A binder for this site has to cover a surface made largely of beta strands, where aromatic and aliphatic side chains sit close to charged and polar ones. It must bury the oily groups without stranding the polar groups away from water or a partner. The target is a T9SS type A sorting domain-containing protein from Empedobacter, possibly a single domain of it, and the design is a 90-residue minibinder. Every structure and effect on binding here is computed, so each is a plausible guess rather than a measurement.

The target sequence: GNSTQESKGNKGQSDFYLVKLGDKSVAAKRDDIEVYPNPTPDIVNVLINKEFEKATIEVYNLTGQHLQTKEVNYRSTPVSLGKYPAGVYILKIKTNNQTESIKIIKK

The starting binder: GEVVAFILARNDDEGLFIFVNFERDKDGRLRPVIVTIARNSPDETLTKQIEADDIDFDPDKNHITVEFDGYTIEIDYDYDKGEVDVRFLQ

The two are predicted to dock like this:
Amino acid sequence: GNSTQESKGNKGQSDFYLVKLGDKSVAAKRDDIEVYPNPTPDIVNVLINKEFEKATIEVYNLTGQHLQTKEVNYRSTPVSLGKYPAGVYILKIKTNNQTESIKIIKK
Amino acid sequence: GEVVAFILARNDDEGLFIFVNFERDKDGRLRPVIVTIARNSPDETLTKQIEADDIDFDPDKNHITVEFDGYTIEIDYDYDKGEVDVRFLQ
């Protein structure tokens, strides 16, 4: 499976939006860092697959405006883009002495 | 291991997001390794993260149970069919 599928599961409430990730097809990846889903409707998961002591995630829009900074405390960090309009965003993930930039498309 | 699959669920009424991250075990079956629940509110984020051995997971049924903010959340998946069901219980 390398395709993304959406499904709904809930009773009497708003829809759950579900996305299934196959091997590498829906993640943006750079080095040991994966960001998914991409495109995203709202929120992405930033997964760091290497050892780190401190890490931060900064979000920028295409004009270079800084939108948020989030501390990374675990291998997996959710980052919400829900308050921003649809468009392209840059996540800068700073780990140890390295910075990786990953482009994310918000729908 | 390496995460090879995920579930993302969103409940708009509650402002909740659920991520389940999967790796394959030795038999090639998906095993949940990180469950993250986040409430996306303008002024607050309430986050719960559960790793591997602390995840309430039934591998025979591919069933995950998570307690969050007074809710029981049940997740059933069938990877081969690409099906996922997520329910809130009280």

Each trial applies its swaps to the incumbent, the best design so far, which at first is the starting binder. Swaps are always in the binder.

Trial 1 combines Val3Phe and Phe17Tyr. Val3, in the binder's opening loop, rests on target Leu47, and Phe17, on strand 2, lies against target Asp42 and Ile43. The pair makes predicted binding essentially no different. Phe3 also reaches target Arg75, while the tyrosine keeps the old ring's neighbours. Both side chains seem to fit without a net gain, and the incumbent stays.

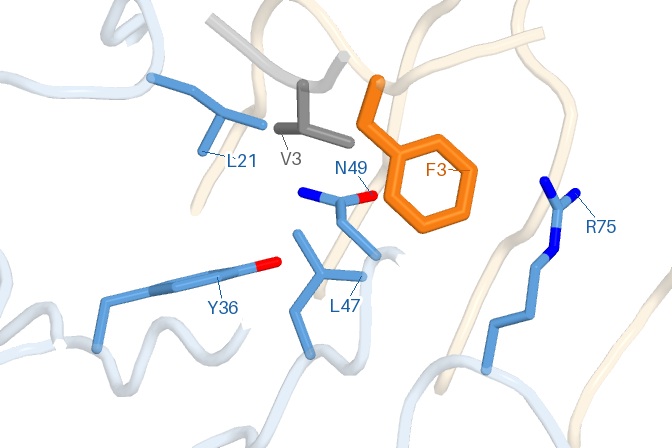
Val3Phe near target Leu47, Asn49 and Arg75, with the old side chain gray, the new one orange and target residues blue. Here and below, any dashes link polar atoms that lie close in one sampled model; the description keeps to bonds found in a majority of the models.

Trial 2 makes Ala5Leu on strand 1 and Ala38Tyr on strand 3, where the alanines only graze target Leu21 and Pro78, respectively. Against the target, these swaps are predicted to make for a far worse binder. No reliable bound arrangement emerges. The added bulk may not fit, but either swap could be responsible.

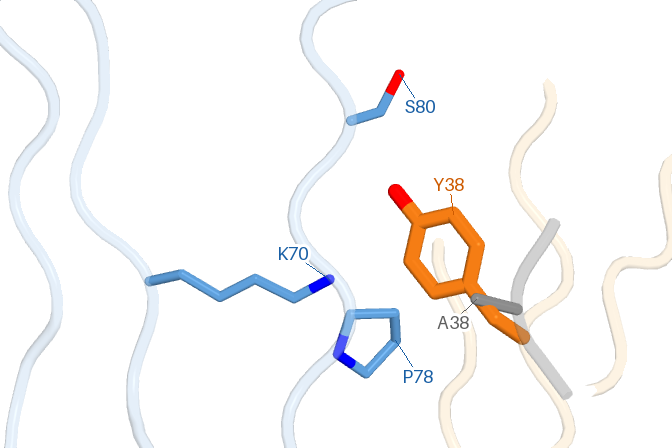
Ala38Tyr with target Lys70, Pro78 and Ser80.

Trial 3 is Phe6Asn, on strand 1, where the ring sits among target Val19, Leu21, Val26 and Tyr36. With this swap, the binder ends up binding worse in the prediction. Asn6 retains only Tyr36, although binder Asn11 picks up target Ser14. A small polar amide probably cannot cover this hydrophobic patch as the ring does.

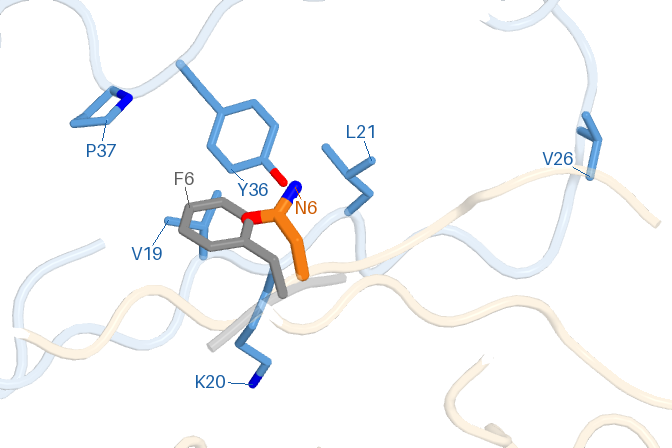
Phe6Asn with target Val19, Leu21, Val26 and Tyr36.

In trial 4, Phe17Arg puts a positive charge in place of the ring beside target Asp42 and Ile43. The swap makes modelled binding weaker. Arg17 forms no salt bridge with Asp42, instead leaning on target Tyr36 and hydrogen bonding to it through the backbone. The binder shifts, losing contacts with target Val26, Pro37 and Arg75. The ring apparently helps seat strand 2, and a nearby acid is no guarantee that arginine will pair with it.

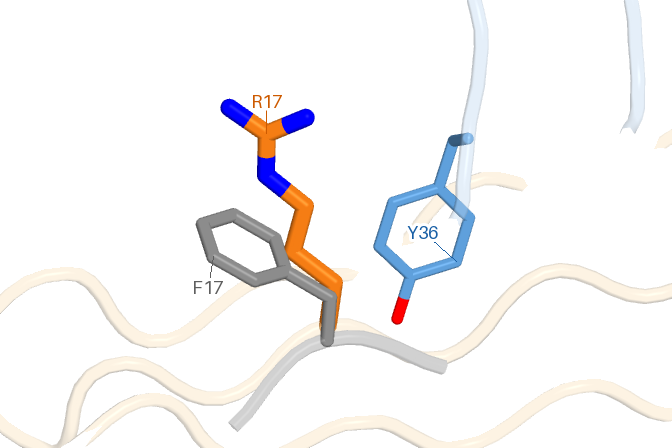
Phe17Arg with target Tyr36, the old binder overlaid on the new pose.

Trial 5 pairs Asn21Leu on strand 2 with Val86Leu on strand 7. Asn21 hydrogen bonds to target Tyr36, and Val86 touches target Phe16. Against the target, the pair makes for a worse predicted binder. The new leucine at position 21 trades the hydrogen bond for contact with target Leu47, and binder Leu86 finds no lasting partner. Either loss could explain the result.

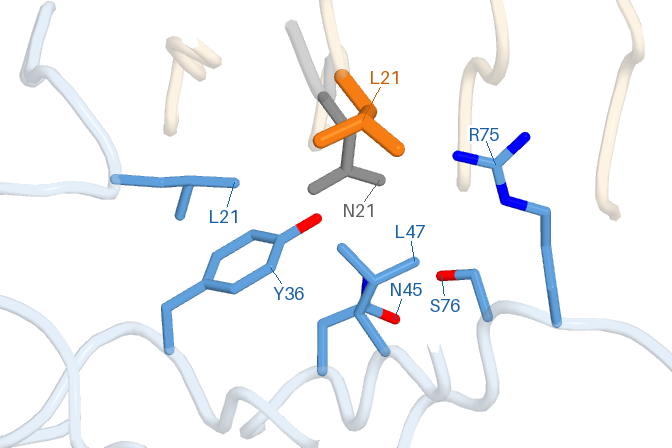
Asn21Leu with target Tyr36, Asn45, Leu47 and Ser76.

Trial 6 makes Val4Asn on strand 1, where valine lightly brushes target Leu21 and Gly22. The binder is expected to end up binding worse. Asn4 brushes only Gly22, and the binder moves, giving up packing against target Leu47, Val26 and Ser76. Valine favors strand geometry much more than asparagine does, so its role may be to hold its neighbours in place.

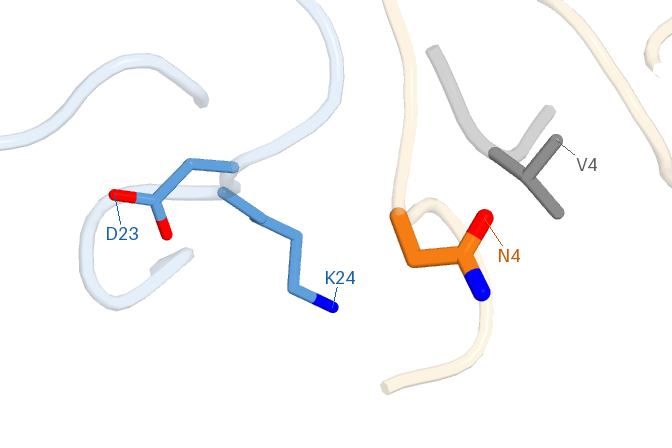
Val4Asn with target Asp23 and Lys24.

Trial 7 joins Phe6Met to Asp85Val. Phe6 occupies the patch around target Val19 and Tyr36, while Asp85, on strand 7, has no consistent target contact. The swaps make computed binding much weaker, and the binder can no longer be placed with confidence. Flexible methionine may be a poor substitute for the ring, in keeping with Phe6Asn, but an effect of Asp85Val cannot be excluded.

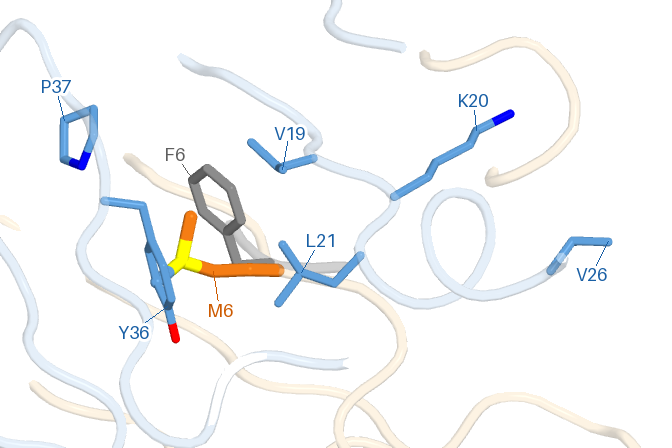
Phe6Met with target Val19, Leu21, Val26 and Tyr36.

Trial 8, Phe19Tyr, adds a hydroxyl to a strand 2 ring lying on target Ile43 and Asn45. Against the target, this makes for a far worse binder in the prediction. There is no trustworthy complex to inspect. A reasonable inference is that the ring's tip is enclosed, leaving a hydroxyl without room or without a hydrogen-bond partner.

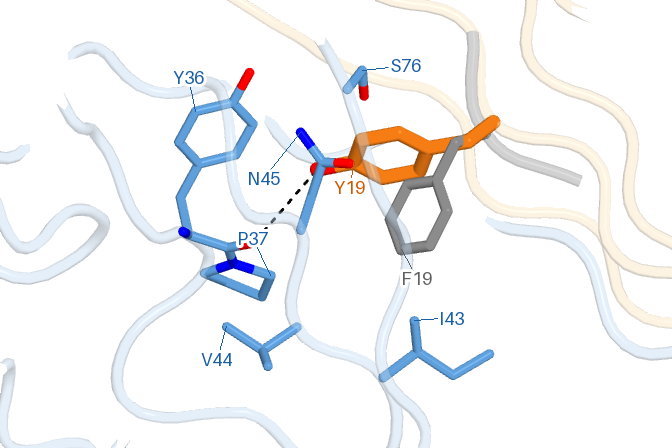
Phe19Tyr with target Tyr36, Pro37, Ile43 and Asn45.

Trial 9 is Leu8Arg, at a strand 1 position that presses on target Pro37. As for its predicted effect, the binder ends up binding worse. Arg8 forms salt bridges with target Asp15 and Glu34 and pairs its backbone with target Tyr17, but it also approaches the positive target Arg30. The binder slides, gaining contacts at target Asn73 and Tyr74 and losing others at Leu47, Tyr36 and Asp42. The salt bridges seemingly do not repay the repulsion and disturbed packing.

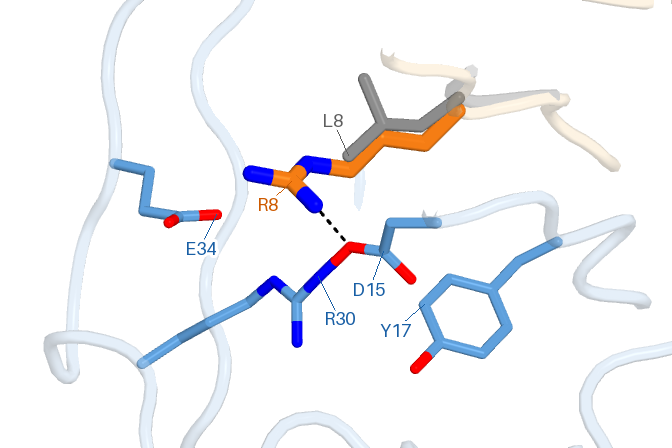
Leu8Arg with target Asp15, Tyr17, Arg30 and Glu34, the old binder overlaid on the new pose.

Trial 10, Glu14Asp, shortens a loop residue that only skims target Gln13. The swap makes predicted binding weaker. Asp14 has no stable contact, and the binder repositions: its Val84 replaces its Phe6 against target Val19, and its Glu23 loses a salt bridge with target Arg75. The local contacts do not explain this, though a change in loop shape might.

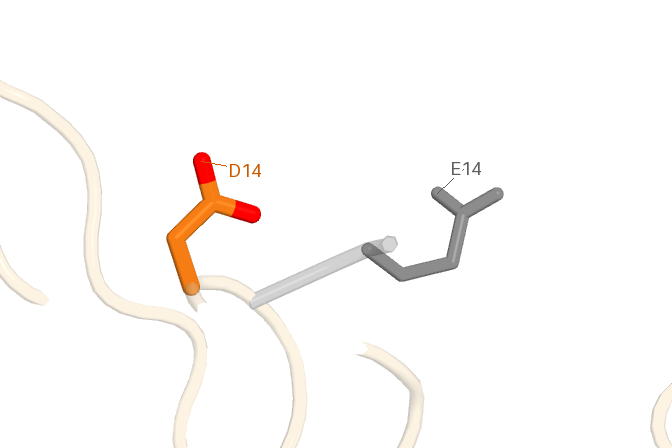
Glu14Asp, with the old binder overlaid on the new pose and no target residue near enough to draw.

Trial 11 combines Ile7Val and Lys81Arg. Ile7, on strand 1, is in marginal contact with target Leu18 and Val19, and the loop residue Lys81 has no regular target partner. Against the target, they make for an essentially unchanged binder, as modelled. Val7 settles on Leu18, Arg81 stays unengaged, and binder Phe6 loses target Val26. These conservative changes appear tolerable, but are not kept.

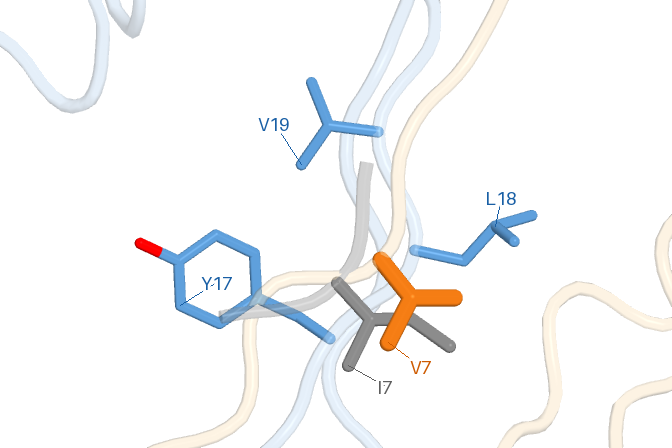
Ile7Val with target Tyr17, Leu18 and Val19.

Trial 12 makes Glu2Leu and Gln49Arg. In the opening loop, Glu2 forms a salt bridge with target Lys29 but also lies near the like-charged target Glu34. Gln49, on strand 4, rests on target Tyr74. With these swaps, the binder is predicted to end up binding far worse. It finds no dependable placement, so contacts cannot say which swap does the damage.

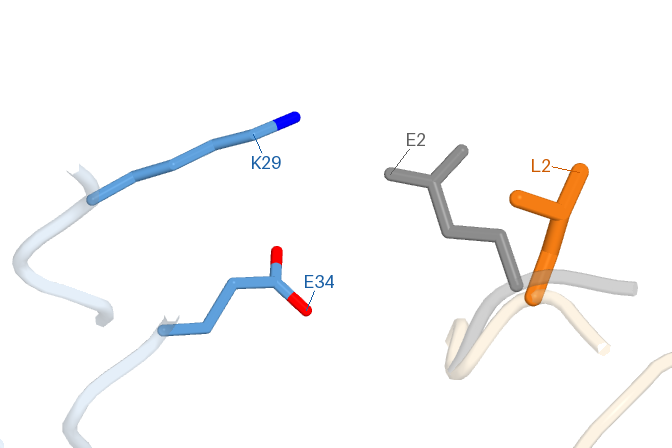
Glu2Leu with target Lys29 and Glu34, the variant overlaid on the earlier design's pose.

Trial 13 pairs Arg10Ser with Lys81Met. Arg10, on strand 1, lies against target Tyr17, whereas Lys81 holds no target contact. The pair makes expected binding weaker. Ser10 just reaches target Ser14 and Asp15, and Met81 remains free of the target. Losing the long arginine's packing is the likelier cause, although that swap is not tested alone.

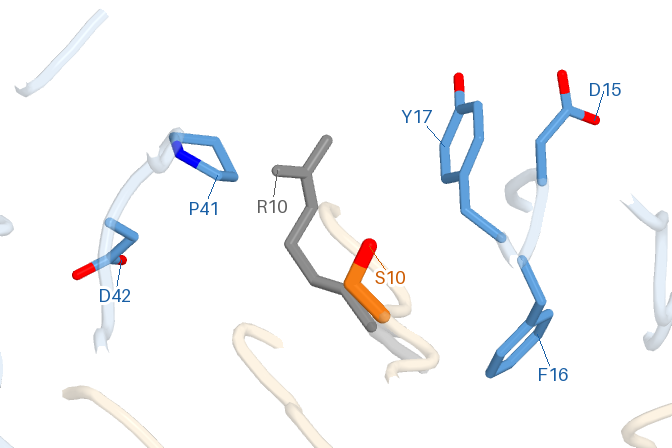
Arg10Ser with target Asp15, Tyr17, Pro41 and Asp42.

Trial 14, Glu2Arg, reverses the charge that sits by target Lys29 and Glu34. Against the target, this makes for a far better predicted binder. Arg2 forms a salt bridge with target Asp32 and a hydrogen bond to the backbone of target Asn49. Elsewhere, the backbone of binder Gly1 bonds to target Arg75, and binder Ala38 and Thr45 meet target Ile43 and Ser80, respectively. Exchanging a mix of attraction and repulsion for a well-matched anchor probably helps the whole sheet settle. This design becomes the incumbent.

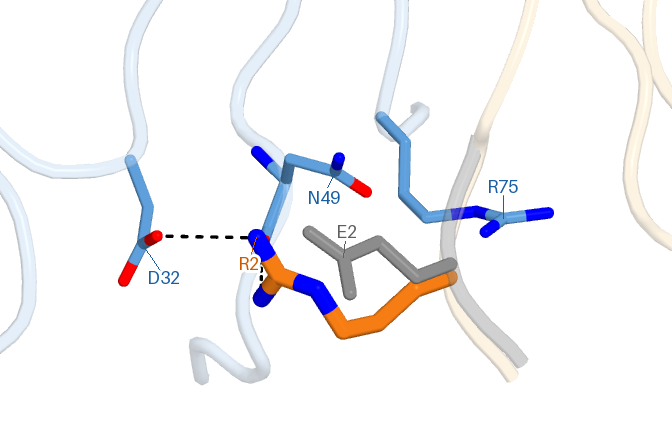
Glu2Arg with target Asp32, Asn49 and Arg75, the old binder overlaid on the new pose.

Trial 15 adds Phe17Tyr and Glu51Val to the design carrying Arg2. Here Phe17 touches target Pro41, Asp42 and Ile43, and Glu51, on strand 4, touches target Tyr74. As for this pair, the binder ends up binding better in the prediction. Binder Tyr17 lies against target Pro37, Asp42 and Ile43, and hydrogen bonds to the side chain and backbone of Asp42. Val51 stays on Tyr74, joined by binder Ile34. Binder Val84 gains target Leu18, while the Gly1 bond is lost.

The hydroxyl plausibly satisfies the acid, and valine may suit an aromatic face better than glutamate does. Neither swap can claim the gain alone, especially as Phe17Tyr makes no such bonds in trial 1. Both are carried into the new incumbent.

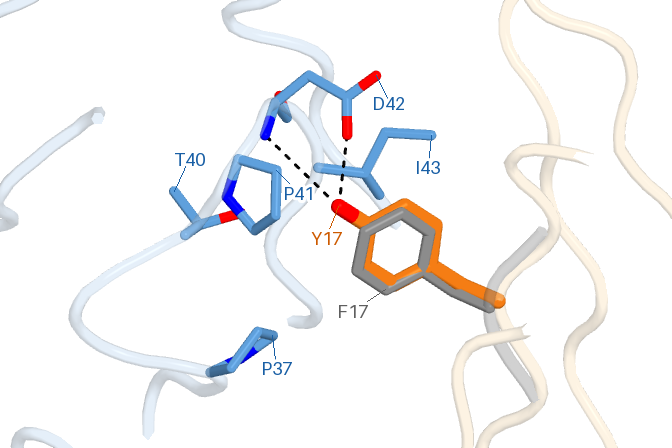
Phe17Tyr with target Pro37, Pro41, Asp42 and Ile43.

Trial 16 is Gln49Met. In the incumbent, this glutamine hydrogen bonds to the backbone of target Ser76. The swap makes modelled binding weaker. Met49 lies on target Tyr74 instead, and binder Asn21 loses its bond to Ser76 as binder Thr36 gains one. Methionine is similar in length but has no hydrogen-bond donor in its side chain, which suggests that the amide matters here.

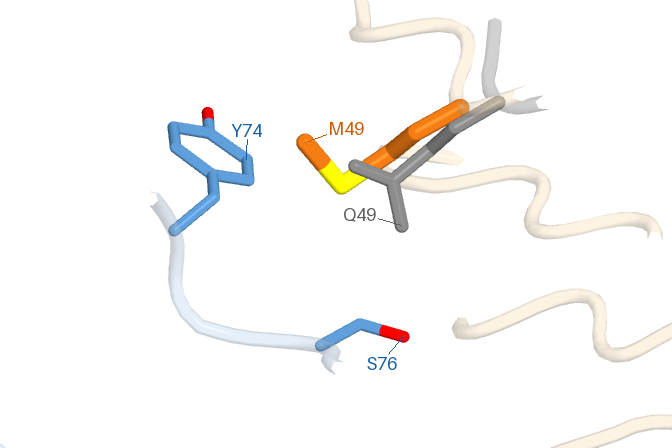
Gln49Met with target Tyr74 and Ser76.

Trial 17 makes Phe6Tyr and Leu8Phe. The old residues pair their backbones with target Val19 and Tyr17, respectively, while Phe6 fills its hydrophobic patch and Leu8 touches target Tyr17 and Pro37. Against the target, the swaps are computed to make for a roughly unchanged binder. The backbone pairing and most packing survive, though Tyr6 misses target Val26. Changes elsewhere, including new hydrogen bonds to target Lys20 and lost packing at target Leu21 and Leu18, may cancel out. The incumbent stays.

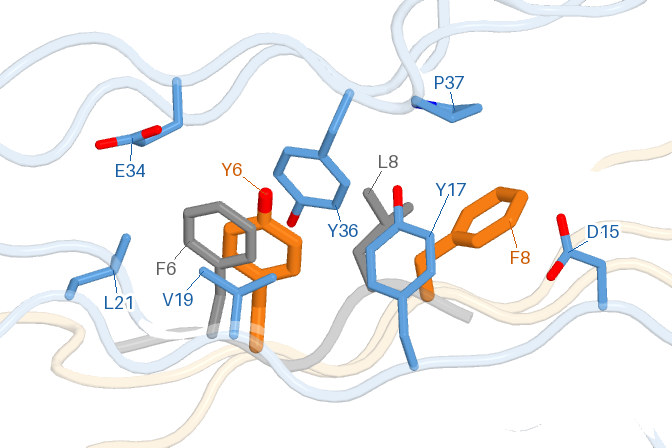
Phe6Tyr and Leu8Phe with target Tyr17, Val19, Leu21, Tyr36 and Pro37.

Trial 18, Glu23Pro, replaces the strand 2 acid that forms a salt bridge with target Arg75. The binder is predicted to end up binding far worse. Pro23 hardly reaches Arg75, binder Tyr17 loses its bond to the side chain of target Asp42, and packing is lost at target Val26 and Tyr74, despite new contacts elsewhere. Proline removes both the charge and a backbone NH, so it may distort the strand as well as break the salt bridge.

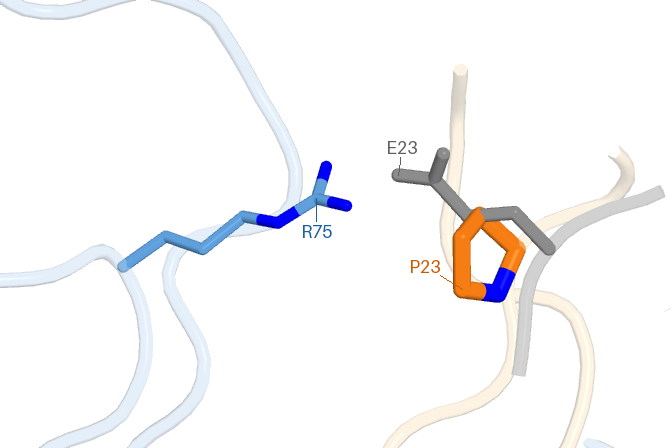
Glu23Pro with target Arg75.

Trial 19 combines Leu8Ile and Tyr17Leu. Leu8 pairs its backbone with target Tyr17 and touches target Pro37, while the binder's own Tyr17 bonds to target Asp42 and covers target Pro37 and Ile43. The swaps make predicted binding weaker. Ile8 contacts target Tyr36 and Pro37 but loses the backbone pairing, and Leu17 keeps only Ile43. Binder Ala9 leaves target Phe16, though binder Arg10 gains a salt bridge with Asp42. Lost hydrogen bonds at either edited position could account for the decline.

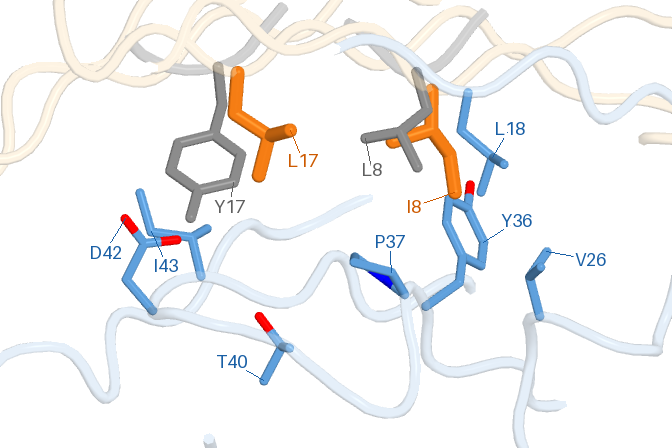
Leu8Ile and Tyr17Leu with target Tyr36, Pro37, Asp42 and Ile43.

The best design overall is the incumbent from trial 15, carrying Glu2Arg, Phe17Tyr and Glu51Val. It is predicted to bind far better than the starting binder, and its interface is modelled with confidence.

Its sequence: GRVVAFILARNDDEGLYIFVNFERDKDGRLRPVIVTIARNSPDETLTKQIVADDIDFDPDKNHITVEFDGYTIEIDYDYDKGEVDVRFLQ

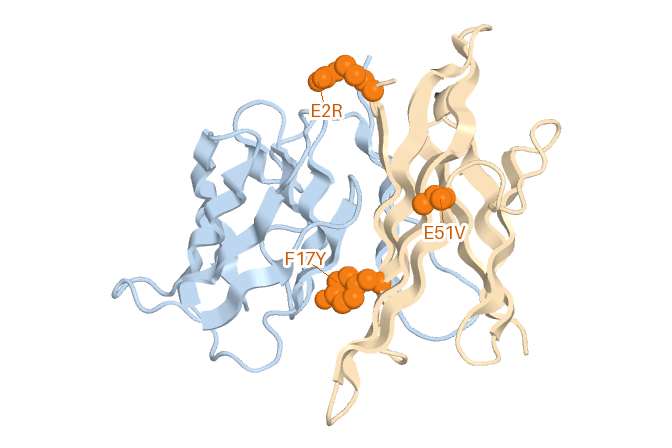
The whole final complex, with the target pale blue, the binder pale orange and the side chains changed by Glu2Arg, Phe17Tyr and Glu51Val as orange spheres.

The predictions favor a binder whose first strand pairs with the target's backbone, through binder positions 4, 6, 8 and 10 against target Leu21, Val19, Tyr17 and Asp15. Along that strand they favor a strand-forming valine at 4, an aromatic ring at 6, a hydrophobic residue such as leucine at 8 and probably a long side chain at 10. Tyrosine at 6 with phenylalanine at 8 is tolerated. On strand 2, position 19 is best left as phenylalanine over target Ile43 and Asn45, while position 17 suits a ring, with tyrosine able to bond to target Asp42. Binder Val51 and Ile34 cover target Tyr74, and binder Val84 and Val86 cover target Phe16.

Around this packing, the predictions favor well-placed polar groups. The clearest gain is binder Arg2 reaching target Asp32. Binder Glu23 against target Arg75 and binder Gln49 against the backbone of target Ser76 are worth keeping, as probably is binder Asn21 against target Tyr36. The predictions disfavor asparagine at 4 or 6, arginine at 8 or 17, a hydroxyl on the ring at 19, proline at 23, methionine at 49 and added bulk at 5 and 38 together. They also disfavor shortening binder Glu14, so even a residue that scarcely meets this target should be changed with care.